# Redesigning a nanobody against an Arsenophonus fimbrial assembly protein

The starting design was a nanobody that lay against helices of a fimbrial assembly protein from Arsenophonus, touching them with its framework and all three CDR loops. Every structure here was predicted, and every binding change was computed from those structures rather than measured.

Target: MLVGLLIGCTSINKDVDIAIVTRTQLGIAYLSGGNYPAASYHFKKIMLAEPNNGIANLGMAVMMRQQKQPELALKYFKVAMRSSAINNTSMRYYYLDFLCSENIS

Starting nanobody: QVQLVESGGGLVQAGGSLRLSCVVSGSISSIEAIGWYRQAPGKQRELVAAIASRGSAMYVDSVKGRFTISKDNAKKTVYLQMNSLKPEDTADYFCNLLTKSDTGSGVWGQGTQVTVSS

Modelled complex:
């Protein structure tokens, strides 16, 4: 009997998600506290598992902007903006402000 | 091999307090953080608080100001002090490790039940 024919839905593994959730909170806490090397470490660990993770890429973009590396910041911003949770009206204005302030035509 | 044992749960009235313990045994040389997680019936397991190996603590918004995570390295124990408990804190509570290889998600204890009655 072909009861199990429901296929093709790729479910996110919840155990992998728990590790990513924990690193996300650590990264955000370090970022808020100004410990950019520690924040970067956790965001990069997330991106090893999920290269297009919206929050991790946004965190990296913010830090690259702070460190005066606008070309790297732009690459991270573009990936972050592909996430529907990140790509909203407020973040689009923030992104445009970044482009203007860094003289990226 | 690492083993995690949670304890300290129980039944408590809203506004009450509980202290959870997580005893870690085995080889633990690569631990970056220890987190407390909870799972209510029918819901996904969610992070509550974490403490980094260097001692920095962090909390999700729903528990800030009410819960305190701490550790005693000599006892290999991580604590979660839960004050001002609310019915929505009712869940099974688990600790788990975050290691450099991200293997912490594969090591879970049996958990400890916290039930907060109104």
């Amino acid at each position: 009997m072909l009861v199990g024919l429901l296929i093709g839905c790729t479910s996110i593994n919840k155990d992998v998600d728990i590790a990513i959730v924990t690193r996300t909170q650590l990264g955000i806490a370090y970022l808020s506290g100004g410990n950019y090397p520690a924040a970067s470490y956790h965001f990069k660990k997330i991106m090893l598992a999920e290269p297009n993770n919206g929050i991790a890429n946004l965190g990296m973009a913010v830090m690259m902007r702070q460190q005066k590396q606008p070309e790297l910041a732009l690459k991270y911003f573009k990936v972050a903006m592909r996430s529907s949770a990140i790509n909203n009206t407020s973040m689009r204005y923030y992104y445009l402000d970044f482009l203007c302030s860094e003289n990226i035509s | 091999q690492v083993q995690l044992v949670e304890s300290g749960g129980g039944l408590v009235q809203a506004g009450g307090s509980l202290r959870l313990s997580c005893v870690v045994s085995g080889s633990i040389s690569s631990i970056e953080a220890i987190g407390w997680y909870r799972q209510a019936p029918g819901k996904q397991r969610e992070l509550v608080a974490a403490i980094a190996s260097r001692g920095s603590a962090m909390y999700v918004d729903s528990v800030k100001g009410r819960f305190t995570i701490s550790k005693d390295n000599a006892k290999k124990t991580v604590y979660l002090q839960m004050n001002s408990l609310k019915p929505e804190d009712t869940a099974d509570y688990f600790c788990n490790l975050l290691t450099k290889s991200d293997t912490g998600s594969g090591v879970w204890g049996q958990g400890t039940q916290v039930t907060v009655s109104s």

With each chain numbered sequentially, the nanobody's Glu32, in CDR1, formed a salt bridge with target Arg23 and a hydrogen bond with target Tyr41. In CDR2, Met58 rested on the target's Gln25, Leu26 and Ala29. In CDR3, Leu98 covered target Thr22 and Arg23, while Asp102 paired with target Arg23 and Lys45.

1. The first round combined M58L, L98E, T99Y and S105T, and predicted binding was weaker. The variant could not be placed reliably, but putting a charge where Leu98 had packed was a plausible cost.

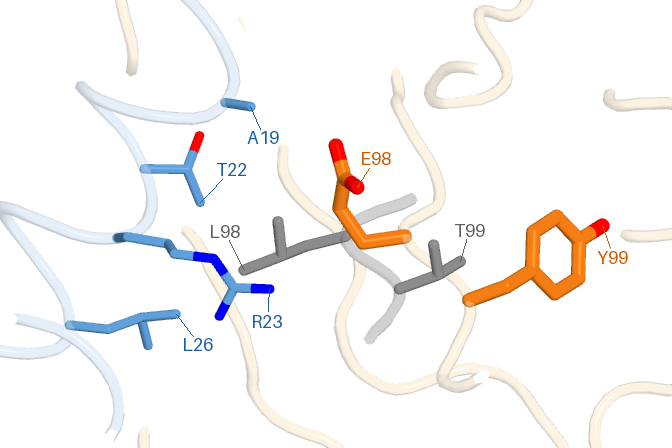
L98E and T99Y overlaid on the earlier pose near target Thr22 and Arg23, with old side chains gray, new ones orange and target residues blue. Throughout, dashed lines are the polar contacts of just the one model drawn; some don't hold up in repeat predictions, and the text doesn't count them.

2. S56D, K100H and S105Y left the modelled interaction about the same. His100 kept the backbone hydrogen bond to target Lys45 and added a bond to Tyr41, while Asp56 and Tyr105 only grazed the target. The starting nanobody remained the working design.

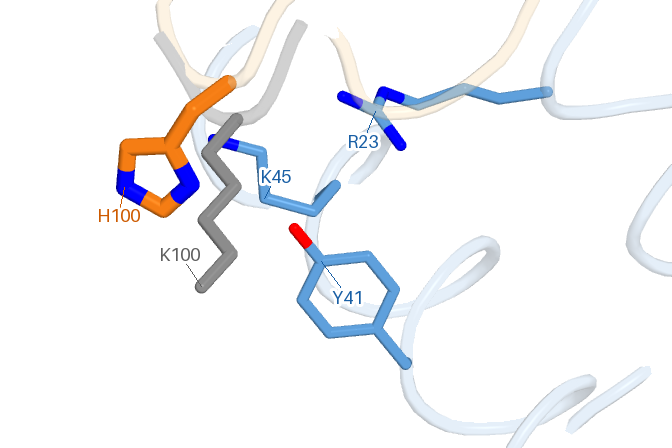
K100H beside target Arg23, Tyr41 and Lys45.

3. With S56R, L98M and S105L, predicted binding weakened. Only Leu98 had made a substantial contact, so its branched shape may have mattered, but no dependable pose emerged to support that.

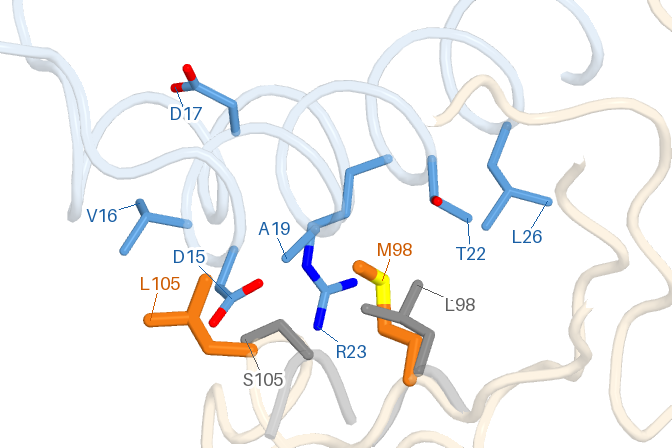
L98M and S105L on the earlier pose, near target Asp15, Ala19 and Arg23.

4. E32L, L98Q and T99Q made the modelled interaction much weaker. The pose was uncertain, although leucine could supply neither Glu32's salt bridge to target Arg23 nor its hydrogen bond to Tyr41.

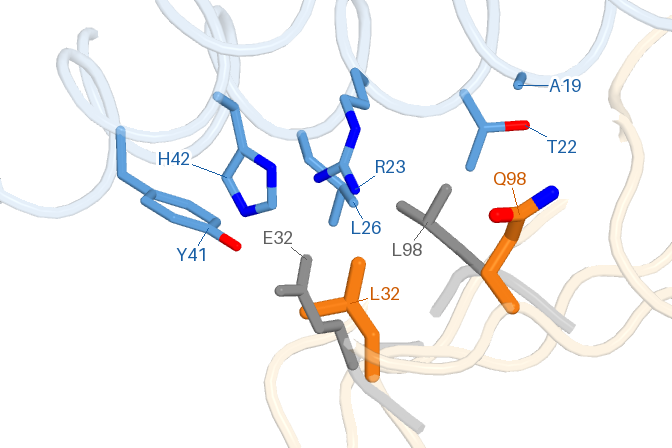
E32L and L98Q on the earlier pose, near target Arg23 and Tyr41.

5. Next came L98W, S101G, D102N and S105F, with weaker predicted binding. Crowding at position 98 or the loss of Asp102's charge could have contributed, though the new contacts were unresolved.

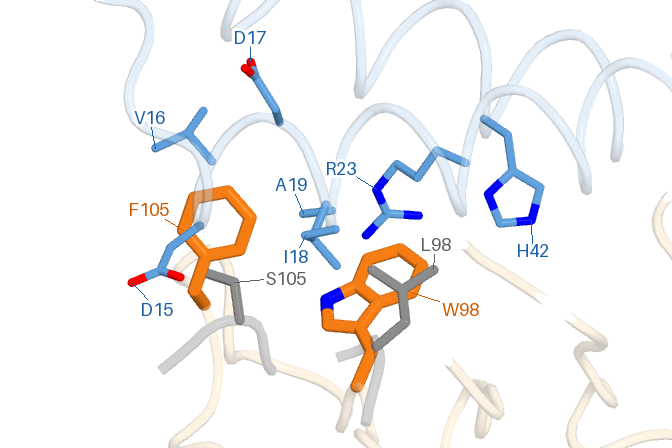
L98W and S105F on the earlier pose, near target Ile18, Ala19 and Arg23.

6. S56V, K100R and S105V strengthened predicted binding. Where the serines had made little contact, Val56 met target Tyr30 and Val105 met target Asp15 and Ala19. Arg100 kept the backbone bond, while the pose shifted and Asp102 lost its bridge to target Arg23. The added packing probably outweighed that loss, and all three substitutions entered the working design.

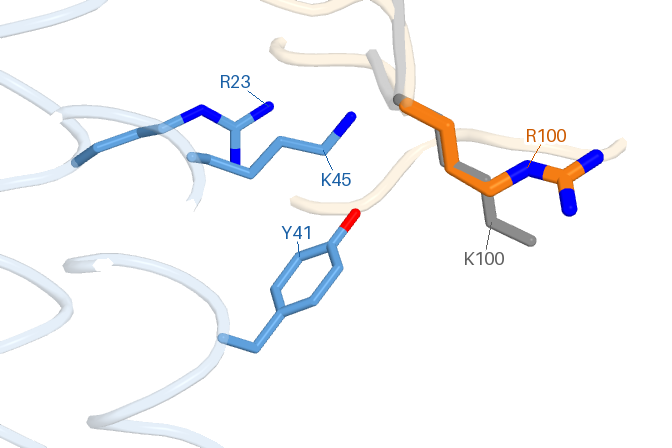
K100R beside target Arg23, Tyr41 and Lys45.

7. After E32A and A33V, both in CDR1, the modelled interaction was far weaker. No trustworthy pose was found, but alanine lacked the carboxylate that had engaged target Arg23 and Tyr41, a likely cause.

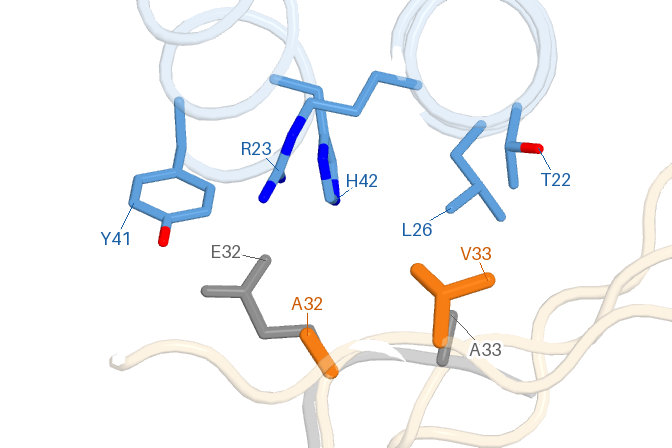
E32A and A33V on the earlier pose, near target Arg23, Leu26 and Tyr41.

8. A52G, A57F, D102Y and G104Q gave much weaker predicted binding. They removed the methyl group that had touched target Tyr30 and the charge paired with target Lys45. Without a reliable pose, the cause stayed open.

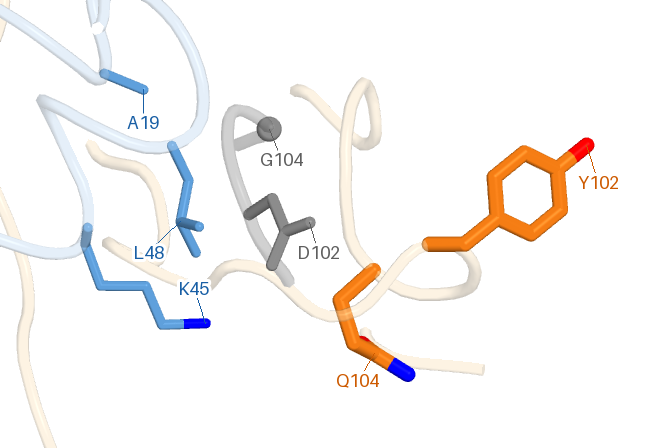
D102Y and G104Q on the earlier pose, near target Ala19, Lys45 and Leu48.

9. With M58V and T99Y, the modelled interaction got stronger. Met58 had by now packed only against target Gln25, whereas the compact valine also reached Leu26. Tyr99 preserved a backbone bond to target Arg23. Elsewhere, Leu98 regained target Thr22 and Asp102 gained a backbone bond to target Lys45, suggesting a closer fit. Both substitutions were kept.

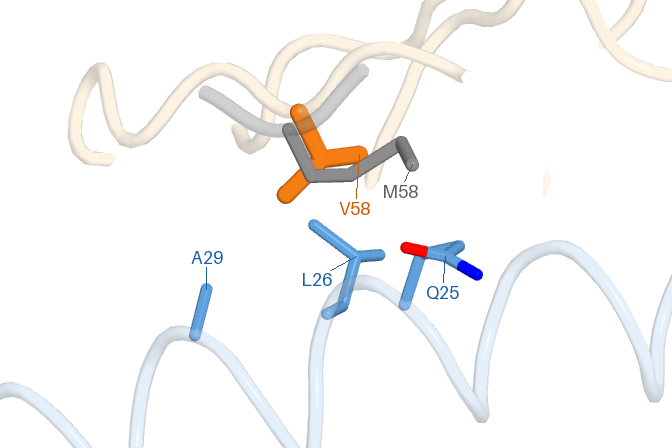
M58V beside target Gln25, Leu26 and Ala29.

10. R54F, L98V, R100T and V105I weakened predicted binding greatly. Phe54 found no steady partner, and positions 98 and 105 both lost their packing on target Ala19, though Ile105 reached target Ile18. Framework Leu47 also left target Thr22, and Asp102's backbone bond disappeared. Shape appeared to matter even among hydrophobic side chains.

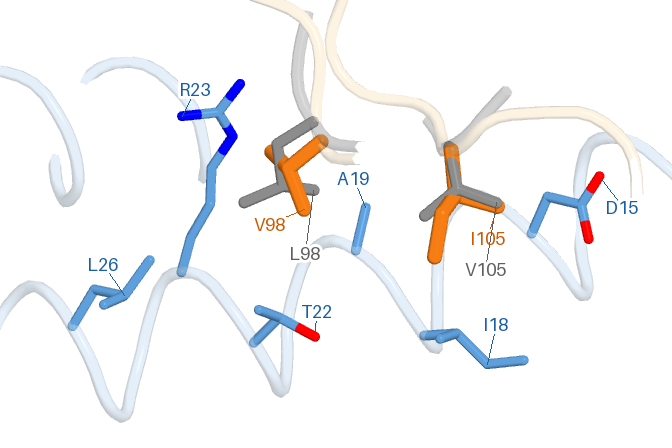
L98V and V105I beside target Ile18, Ala19 and Thr22.

11. E32D, R54D, R100K and G104S produced a stronger modelled interaction. The shorter Asp32 kept its bonds to target Arg23 and Tyr41 and added packing against Arg23 and His42. Asp54 hydrogen-bonded to target Tyr30, where arginine had held nothing steadily, and Ser104 settled against target Val16. Lys100 kept the backbone bond. Any of the gains could have helped, and all four substitutions were carried forward.

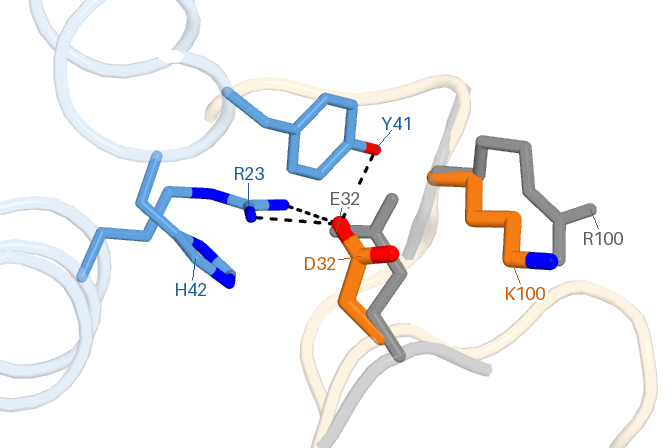
E32D and R100K beside target Arg23, Tyr41 and His42.

12. Under D32E, L98Y, K100E and D102Y, predicted binding was weaker. Tyr98 made hydrogen bonds to target Ile18 and Thr22, but positions 32 and 98 both stopped packing against target Arg23. Tyr102 gained a backbone bond to that arginine as Tyr99 lost one, and Thr103 left target Ala49. The new bonds apparently did not repay the lost packing.

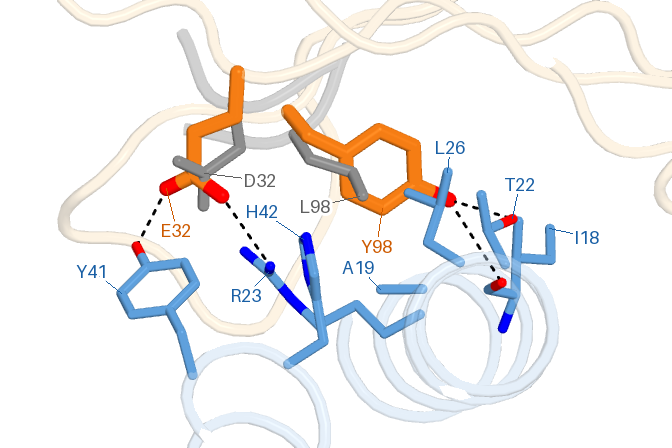
L98Y and D32E beside target Ile18, Thr22 and Arg23.

13. D32H, Y59H and L98Q left the modelled interaction far weaker. His32 bonded to target His42 but gave up Arg23 and Tyr41, and Gln98 retained only target Ala19. Both backbone bonds to target Lys45 went too, suggesting that the disruption had spread along CDR3.

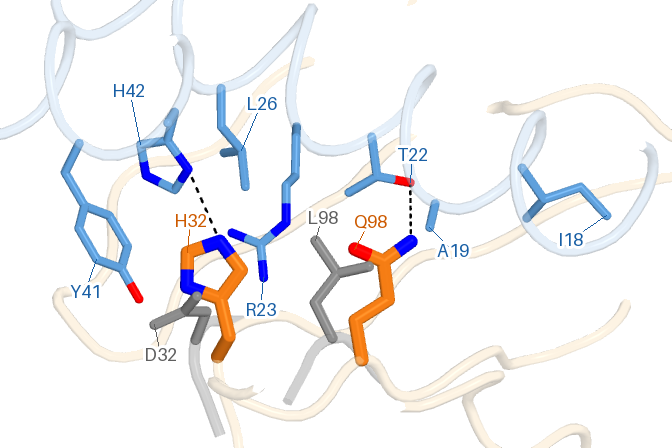
D32H and L98Q beside target Ala19, Arg23 and His42.

14. When D32R, A52V, L98E and S101N were tried, predicted binding became much weaker. Arginine at 32 might have repelled target Arg23, and glutamate at 98 put charge into a packing site, though the geometry remained uncertain.

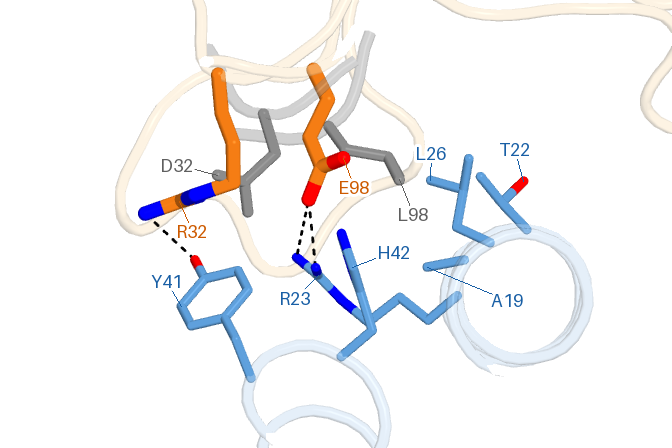
D32R and L98E beside target Thr22, Arg23 and Tyr41.

15. K100N, T103I and S104K made little difference to predicted binding. Ile103 added contact with target Val16, and Lys104 with target Asp15, which also gained a backbone bond to Val105. Perhaps offsetting this, Asp32 lost its packing on target Arg23 and Asp102 its backbone bond. The working design stayed as it was.

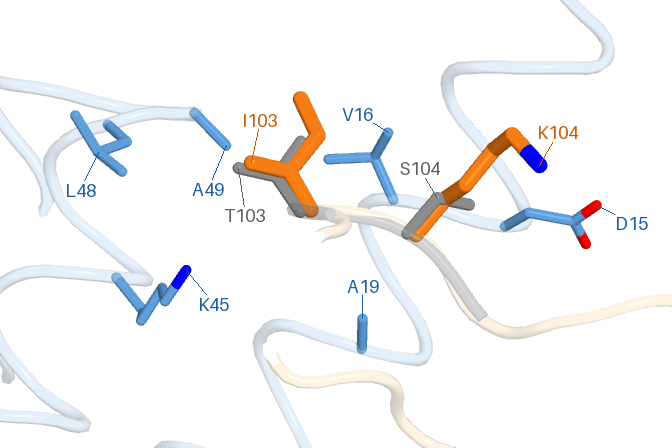
T103I and S104K beside target Asp15, Val16 and Ala49.

16. With D32F, A33V, A52W and D102M, the modelled interaction weakened sharply. No pose was dependable, but losing the acid facing target Arg23 while adding bulk near Leu26 and Tyr30 offered a possible explanation.

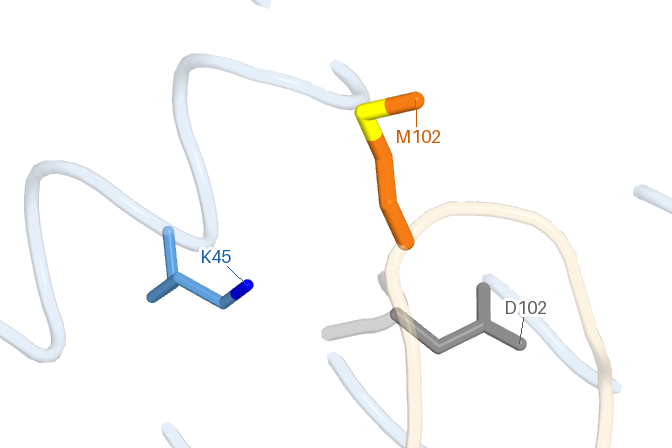
D102M on the earlier pose, near target Lys45.

17. V58M and V105P resulted in weaker predicted binding. Methionine touched the same residues as valine, while Pro105 kept target Asp15 but lost Ala19. Ser104's packing and Asp102's backbone bond also vanished, so proline's rigid ring may have reshaped the loop.

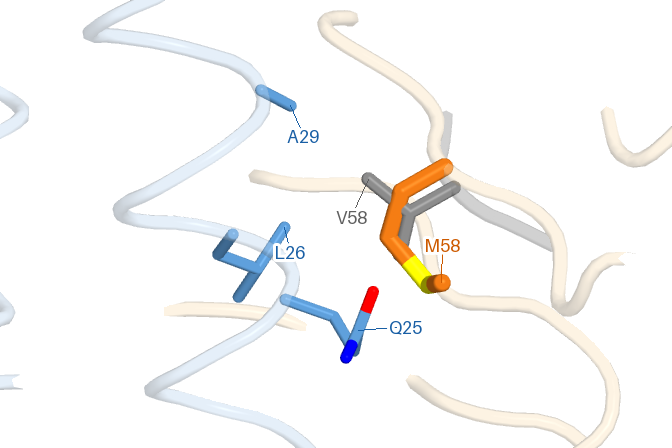
V58M beside target Gln25, Leu26 and Ala29.

18. After K100R, T103H and S104G, the modelled interaction was essentially unchanged. Position 103 moved from target Ala49 to Leu48, and Gly104 only brushed target Val16. Asp32's packing on target Arg23 and Asp102's backbone bond were lost, so the contacts did not explain the even result. None of the three was kept.

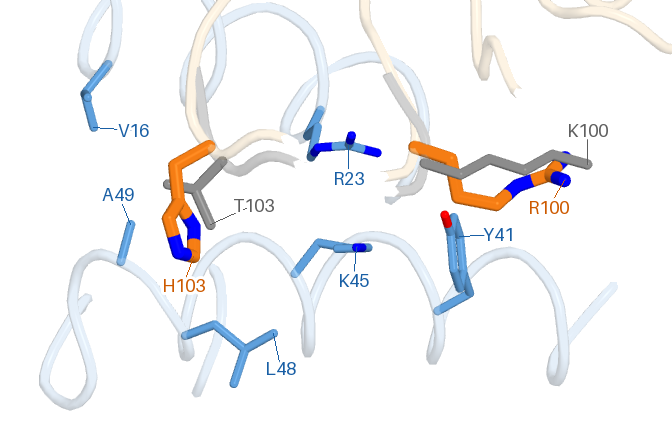
T103H and K100R beside target Lys45, Leu48 and Ala49.

The best design came from round 11, with far stronger predicted binding than the start and a confidently modelled interface. It carried E32D, R54D, S56V, M58V, T99Y, G104S and S105V.

Final nanobody: QVQLVESGGGLVQAGGSLRLSCVVSGSISSIDAIGWYRQAPGKQRELVAAIASDGVAVYVDSVKGRFTISKDNAKKTVYLQMNSLKPEDTADYFCNLLYKSDTSVGVWGQGTQVTVSS

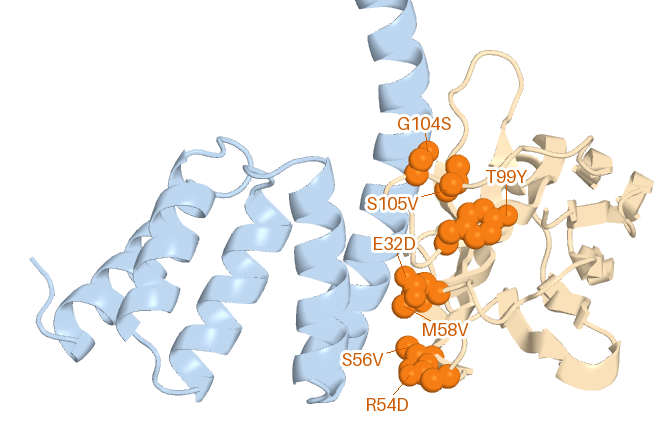
The final complex, with the target pale blue, the nanobody pale orange and side chains that differ from the start as orange spheres.

The predictions favored a binder with an acid at 32, facing target Arg23 and Tyr41, and leucine at 98, across target Ala19, Thr22 and Arg23. Every round that removed either fared worse, although always with other substitutions present. Around that core, the favored combinations placed Asp54 and Val56 on target Tyr30, Val58 on target Gln25 and Leu26, Ser104 on target Val16, and Val105 on target Asp15 and Ala19. Framework Tyr37, Leu47 and Trp108 supported the interface but were never varied.

Binder positions 99 and 100 bonded mainly through their backbones and accepted different side chains. The predictions argued against combinations that put a neutral or positive residue at 32, changed the shape or polarity of 98, replaced Asp102, or brought proline to 105.